# Mutations in a minibinder against the chaperone NapD

The binder covered a β-sheet face of the chaperone NapD from Oceanospirillaceae, along with the strand at its edge. This surface mixed nonpolar and charged side chains and led into an acidic C-terminal tail. In the 93-residue starting design, the binder's first strand paired with the edge strand and its second helix lay across the sheet.

Target sequence: MRSPEQYVDSLEGEYHISSVIVQFKQDVHCQVKSGINDIEGAEIRGVDDDQGKMVVVVEHETERGMVSIIDQLKAISGVVNVSLVYHQVDDEQD

Starting binder sequence: GRIEVQLDLVNKGGPYVNIFIEYDEKKGKIISKMELSPNLSEKMRKKMEKMFKEMVEVIEKYKDDRKKIRKLLKKVFLKNLKYFIPFLLSSLN

Here is the predicted structure of the unmutated complex.
């Protein structure tokens, strides 16, 4: 897994974009959404509160930073699982 | 440098999509693969095929400009994300 991103959304060097499915306990959906919205580089793009699933897009300039954001998502109270669906990596190193 | 795209749409026991595209700038080589399960809907199959072709074309057209490639690949993905969301949020797990 390797990364960074798009300038419009971040600093010039951002090269990594991922999309994940966050599964969460439905009874705390507001708290989960708030926790995700507090994470810089994460953006909610679709939600099904009845099934406790949401689609989150993650961006960061480094692969380590993207892994850190995904780990932060997993650590939110009420999150049951985080599954990687898409990633786009630009590894500048030759 | 290297640009890599990977998409894994998997519903356990259900239809799946796997897409892999890699562009190695030093070698000037594009590797691209797409696997669509037999039970994927025809509508979804056509959208995945179109997105895959568009991503490969972006890389082929702009292979001298990595920043442009990554910007355009992001746009292609985000444009198609609205079609993936119902699939990903489906109750058919």

All structures and outcomes here were computed by prediction, and real binding may differ. Each design was built on, and compared with, the best one so far, called the working design. Mutations are always in the binder, and target residues are identified as such.

## 1. L9E/L73V/K74I

L9 grazed target V85, and L73 grazed target Y86 and Q88. K74 lay against target I17 and formed a salt bridge with target E59. Recognition of the target was predicted to deteriorate sharply with L9E/L73V/K74I. No reliable complex emerged. Losing the salt bridge or placing β-branched residues in the helix may have contributed.

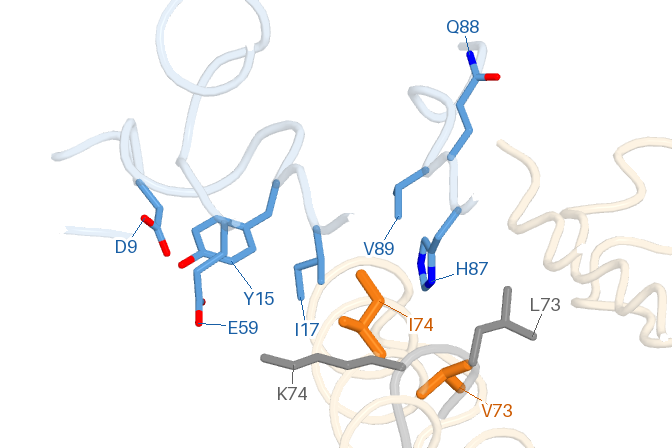
K74I and L73V near target Y15, I17, E59 and Q88, with old side chains gray, new ones orange and target residues blue. These views use one predicted model apiece and draw its polar contacts as dashes; the discussion ignores those that don't recur across predictions.

## 2. V5Y/Q6M

V5 rested against target Y86 and Q88, while Q6 touched target H87 and paired with its backbone. For V5Y/Q6M, the predicted binding verdict was unfavorable. M6 preserved the pairing, but Y5 and binder M55 both lost target Y86, and binder R70 lost its hydrogen bond to target Q88. The ring may have been too bulky here.

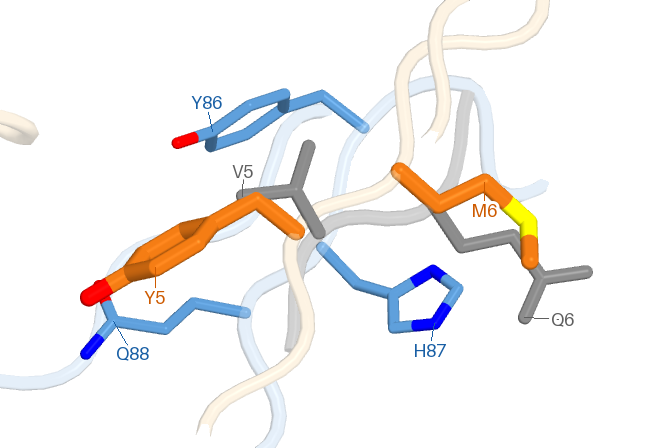
Q6M and V5Y beside target Y86, H87 and Q88.

## 3. G1A/L78P

G1 made a backbone hydrogen bond with target D94, and L78 brushed target R45. What G1A/L78P did, in the model, was greatly reduce binding. The binder could not be placed reliably. Proline lacks a backbone amide hydrogen and probably disrupted the helix, although it was not tested alone.

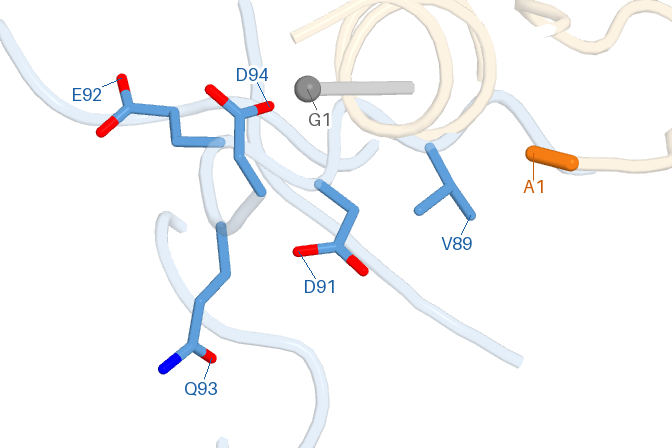
G1A, with the variant laid onto the earlier pose, near target D91, Q93 and D94.

## 4. I3T/K74E

I3 lay against target D90, and K74 contacted target I17 and E59. The takeaway for I3T/K74E was that predicted binding deteriorated. T3 only skimmed target V89 and D90, and E74 put a negative charge beside target E59. Exchanging attraction for repulsion was a plausible cause.

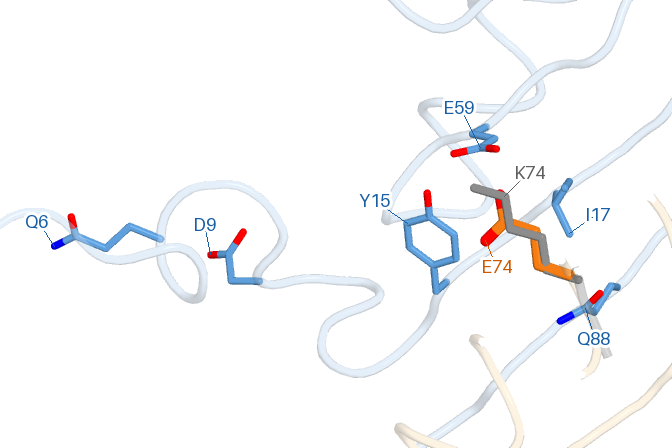
K74E near target Y15, I17 and E59.

## 5. L7I/K71A

L7 contacted target V85 and Y86, whereas K71 had no lasting contact with the target. Benchmarked against the working design, L7I/K71A ranked lower for predicted binding. I7 kept only target Y86, and binder V5 and M55 lost target Q88 and Y86, respectively. Branching closer to the backbone may have disturbed this cluster.

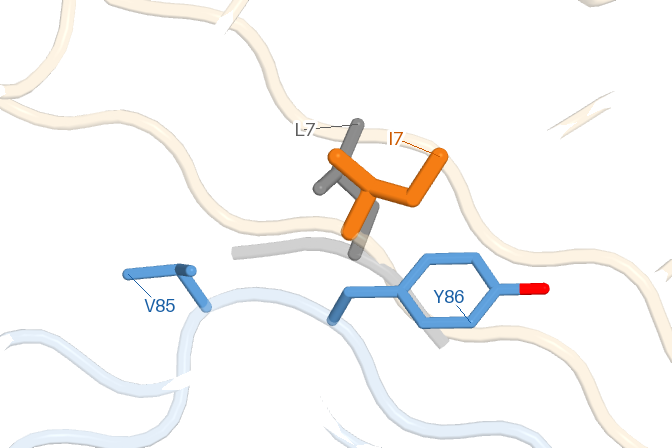
L7I beside target V85 and Y86.

## 6. V5I/L73R

V5 sat against target Y86 and Q88, which L73 also touched lightly. With V5I/L73R, recognition was expected to deteriorate severely. The binding arrangement was left uncertain. Both mutations enlarged side chains at the same patch and one added charge, so crowding or charge burial was possible.

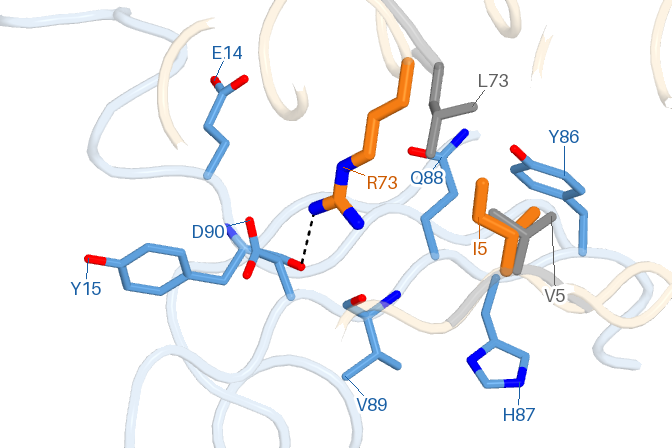
L73R and V5I near target Y15, Y86 and Q88.

## 7. K74R/L78M

K74 bridged to target E59 and touched target I17, while L78 grazed target R45. The computed binding verdict on K74R/L78M was neutral, and the working design stayed. R74 retained the salt bridge but approached the positive target R45. M78 brushed target I17, R45 and V57. Conserving charge at one position and nonpolar character at the other apparently sufficed.

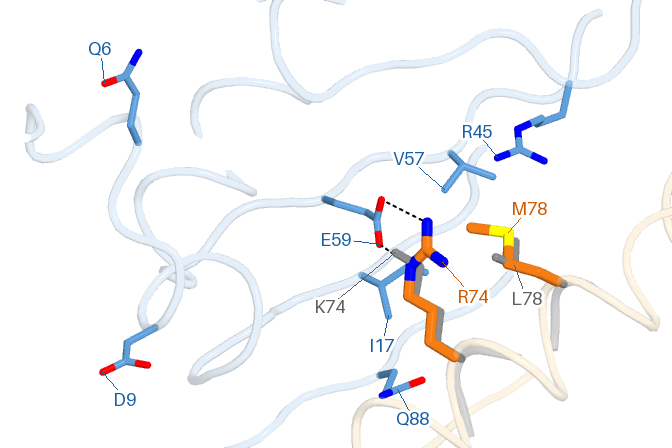
K74R and L78M near target I17, R45, V57 and E59.

## 8. D8Y/N93Q

D8 paired with the backbone of target V85, and N93 skimmed target K53. D8Y/N93Q left predicted binding about as it was and was not kept. Y8 maintained the pairing, while Q93 made no persistent contact. A backbone-mediated interaction probably explained the tolerance for such a different side chain at position 8.

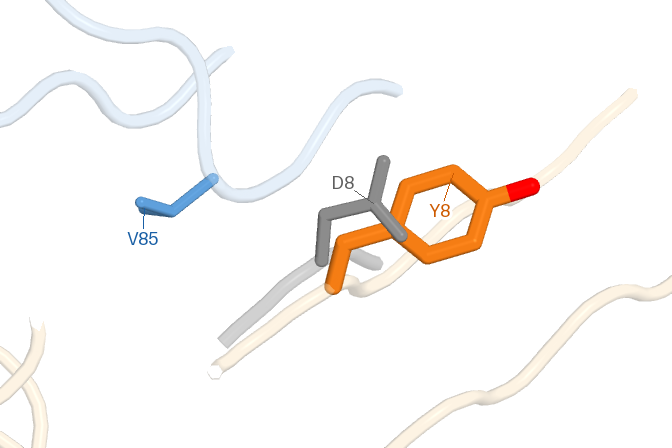
D8Y beside target V85.

## 9. S90N/N93Q

S90 and N93, in the binder's final loop, lightly touched target Q51 and K53, respectively. Predicted binding held steady with S90N/N93Q, which was set aside. Neither new residue engaged the target consistently, suggesting that the original contacts had contributed little.

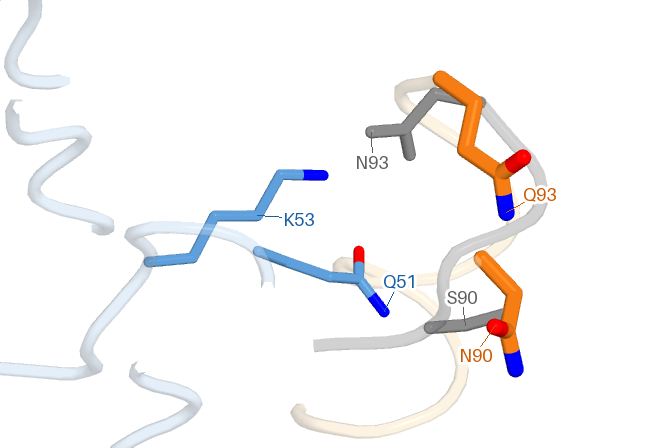
N93Q and S90N near target Q51 and K53.

## 10. L73H/L78D/L81K

Along the second helix, L73 grazed target Y86 and Q88, L78 brushed target R45, and L81 rested against that arginine. Relative to the working design, L73H/L78D/L81K ranked far lower for predicted binding. No dependable complex was obtained. Replacing these leucines with polar or charged residues probably spoiled the helix's nonpolar face.

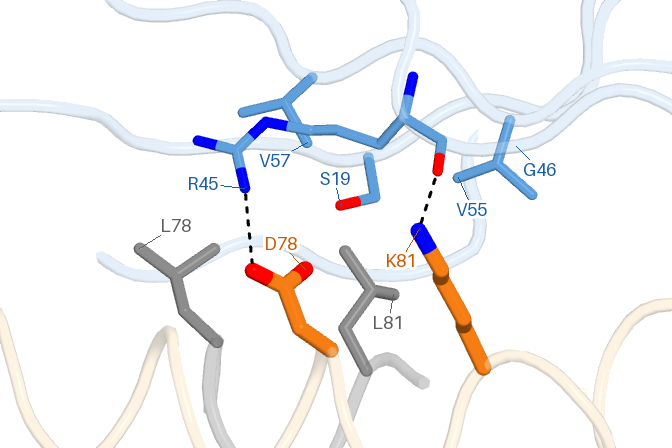
L81K and L78D near target S19, R45, V55 and V57.

## 11. R70E/K74W/N93V

R70 touched target Y15, hydrogen-bonded to target Q88 and formed a salt bridge with target D90. K74 contacted target I17 and E59, and N93 grazed target K53. Under R70E/K74W/N93V, modelled recognition deteriorated. E70 now set a like charge beside target D90, W74 spread over target I17, V57 and Y86, and V93 made no stable contact. Neither the added packing nor new salt bridges from binder K67 seemed to compensate for the lost charge pairs.

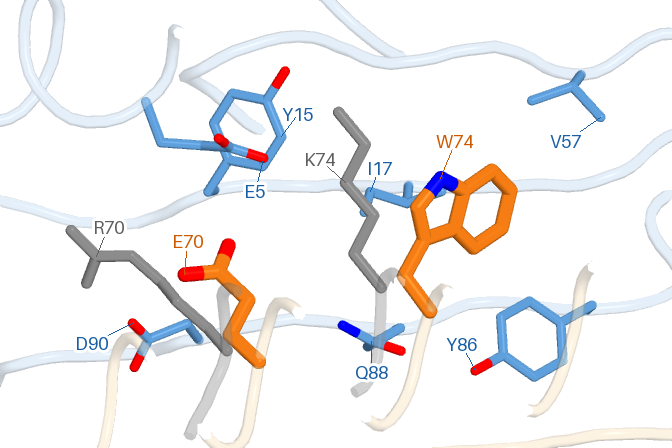
R70E and K74W near target Y15, I17, V57, Y86 and D90.

## 12. R2K/Q6E/F77Y

R2 and Q6 paired with the backbones of target D91 and H87, and F77 lay over target S19 and Y86. The predicted binding verdict on R2K/Q6E/F77Y was favorable, making it the working design. The strand pairing persisted, and Y77 kept the ring's contacts while adding a hydrogen bond to target S19. That bond may have helped, but its effect was not isolated.

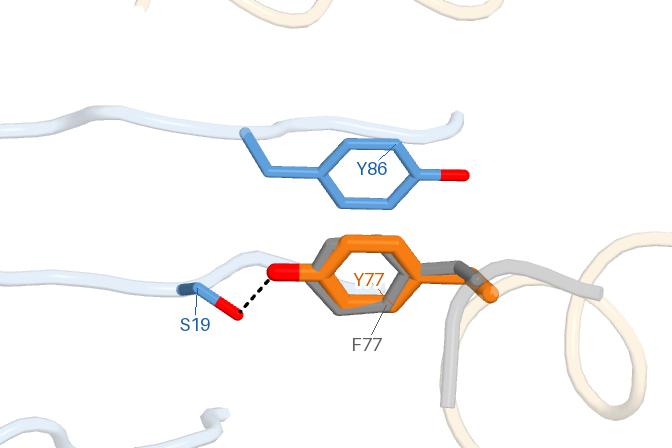
F77Y beside target S19 and Y86.

## 13. D8N/L88I

D8 paired with target V85, and L88 nestled against target V55 and V85. What D8N/L88I did was boost predicted binding, and both mutations were carried forward. N8 preserved the pairing, I88 contacted target I21 and V55, and binder I85 regained target V55. Isoleucine may have fitted this nonpolar patch better, although removing the charge at position 8 could also have mattered.

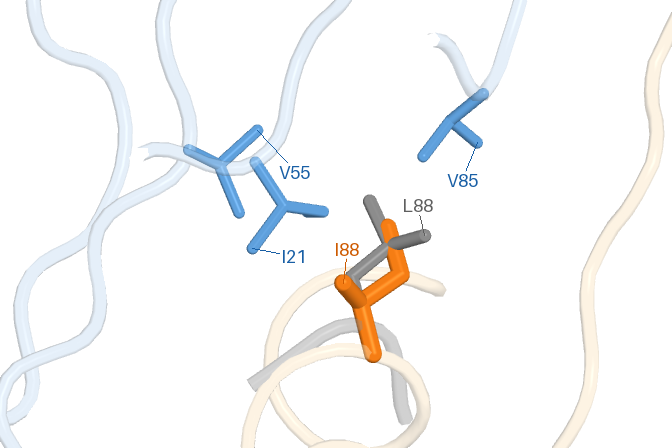
L88I among target I21, V55 and V85.

## 14. L7K/N93Y

L7 lay against target V85 and Y86, and N93 now skimmed target Q23. The takeaway for L7K/N93Y was a steep fall in predicted binding. Y93 reached target I21 and S83, but K7 retained only target Y86. A charge at this nonpolar strand position was the likelier liability.

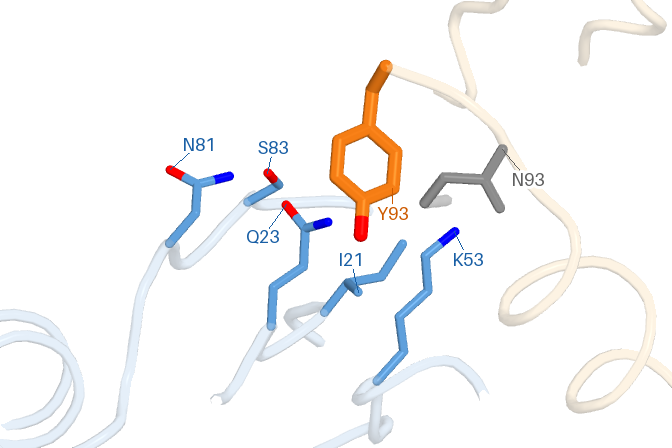
N93Y, with the old binder laid onto the new pose, near target I21, Q23 and S83.

## 15. E4Q/E6L

E4 and E6 paired with the backbones of target V89 and H87, and E6 also leaned against the histidine. Benchmarked against the working design, E4Q/E6L ranked about equally for predicted binding and was not adopted. Both pairings survived, though L6 lost the additional histidine contact. Neither negative charge appeared essential.

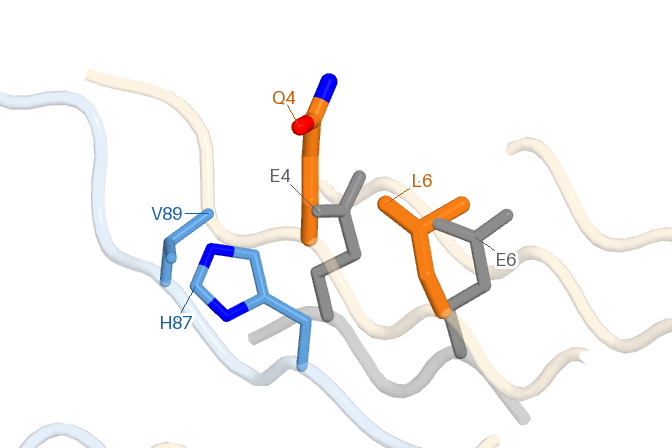
E6L and E4Q beside target H87 and V89.

## 16. G1S/Y77L

G1 lightly touched the target's acidic tail, while Y77 covered target S19 and Y86 and hydrogen-bonded to the serine. Recognition was predicted to improve with G1S/Y77L, which became the working design. S1 remained peripheral, and L77 kept only target Y86. The binder shifted, bringing its L73 against target Q88 and its R66 into a salt bridge with target E92. The hydrogen bond to target S19 thus seemed dispensable, and the smaller leucine may have let the helix settle differently.

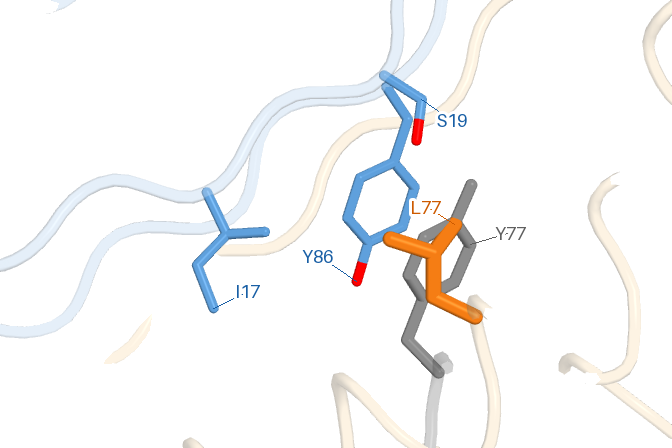
Y77L near target I17, S19 and Y86.

## 17. E4D/L81F

E4 paired with target V89, and L81 contacted target R45 and V55. For E4D/L81F, the computed binding verdict was unfavorable. D4 kept the pairing and F81 additionally reached target S19 and V57, while binder V5 lost target Q88. The contacts did not clearly explain the decline, though aspartate generally suits β-strands poorly.

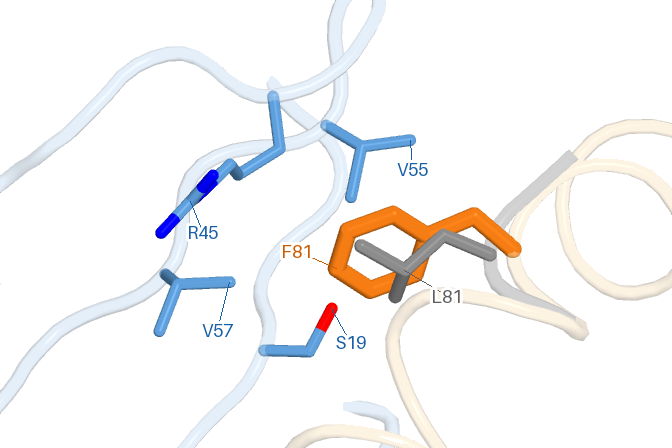
L81F among target S19, R45, V55 and V57.

## 18. N8M/K26H/I85Y

N8 paired with target V85, and K26 brushed target Q93 and D94. I85 touched target K53 and V55, with a backbone hydrogen bond to the lysine. N8M/K26H/I85Y left expected binding essentially unchanged and was not retained. M8 stayed paired and H26 lost touch with the tail. Y85 hydrogen-bonded to the backbone of target G46 and V47 and reached target D48 and M54. There was apparently room for a ring, but the added contacts brought no net predicted gain.

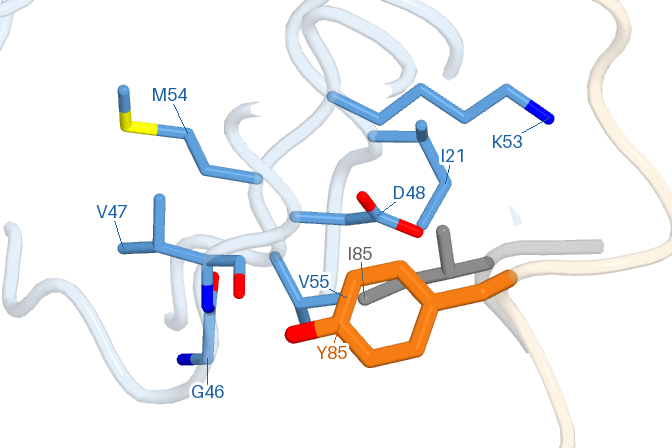
I85Y near target G46, V47, D48, K53, M54 and V55.

## 19. E4D/L77W/I88L

E4 paired with target V89, and L77 touched target Y86. I88 contacted target I21 and V85, with a backbone hydrogen bond to target K53. Predicted binding deteriorated with E4D/L77W/I88L. D4 stayed paired and W77 restored a hydrogen bond to target S19, but L88 kept only target I21. Poorer packing at position 88, tryptophan's bulk or the strand aspartate could each have been responsible.

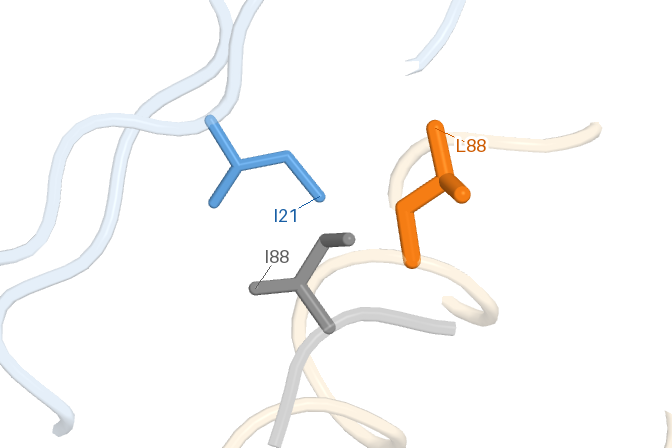
I88L, with the old binder laid onto the new pose, beside target I21.

## What the predictions favored

The best binder was design 16, carrying G1S/R2K/Q6E/D8N/F77L/L88I. It ranked far above the start for predicted binding, and its interface was modelled with confidence.

Final binder sequence: SKIEVELNLVNKGGPYVNIFIEYDEKKGKIISKMELSPNLSEKMRKKMEKMFKEMVEVIEKYKDDRKKIRKLLKKVLLKNLKYFIPFILSSLN

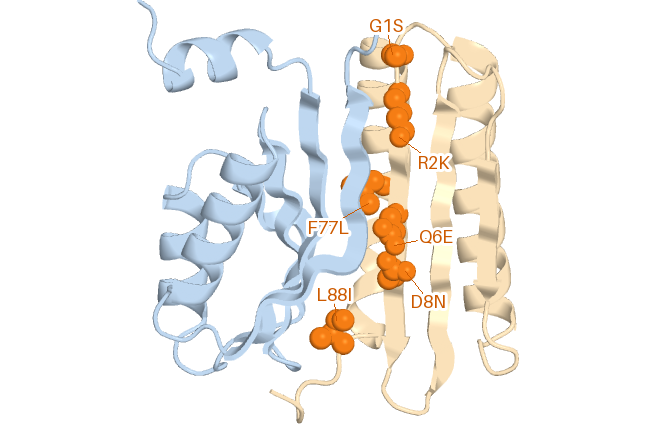
The final complex, with the target pale blue, the binder pale orange and side chains differing from the start as orange spheres.

The predictions favored a strand whose positions 2, 4, 6 and 8 paired with the backbones of target D91, V89, H87 and V85. Side chains there could vary, although both designs containing E4D fared worse. Between them, V5 and L7 were best left in place against target Y86.

On the helix, the predictions favored positive charges at 66 and 70, facing target D90 and E92, and lysine or arginine at 74, facing target E59. Aliphatic side chains suited the rest of the sheet: leucine at 73, 77, 78 and 81, and isoleucine at 85 and 88 over target I21, V55 and V85. Methionine at 78 and tyrosine at 85 were tolerated.

Since mutations came in groups, individual effects remained inferences. The predictions argued against acidic residues at 70 or 74, proline in the helix, charged replacements for the interface leucines and any of the substitutions tried at 73. Larger rings often added contacts without improving predicted binding.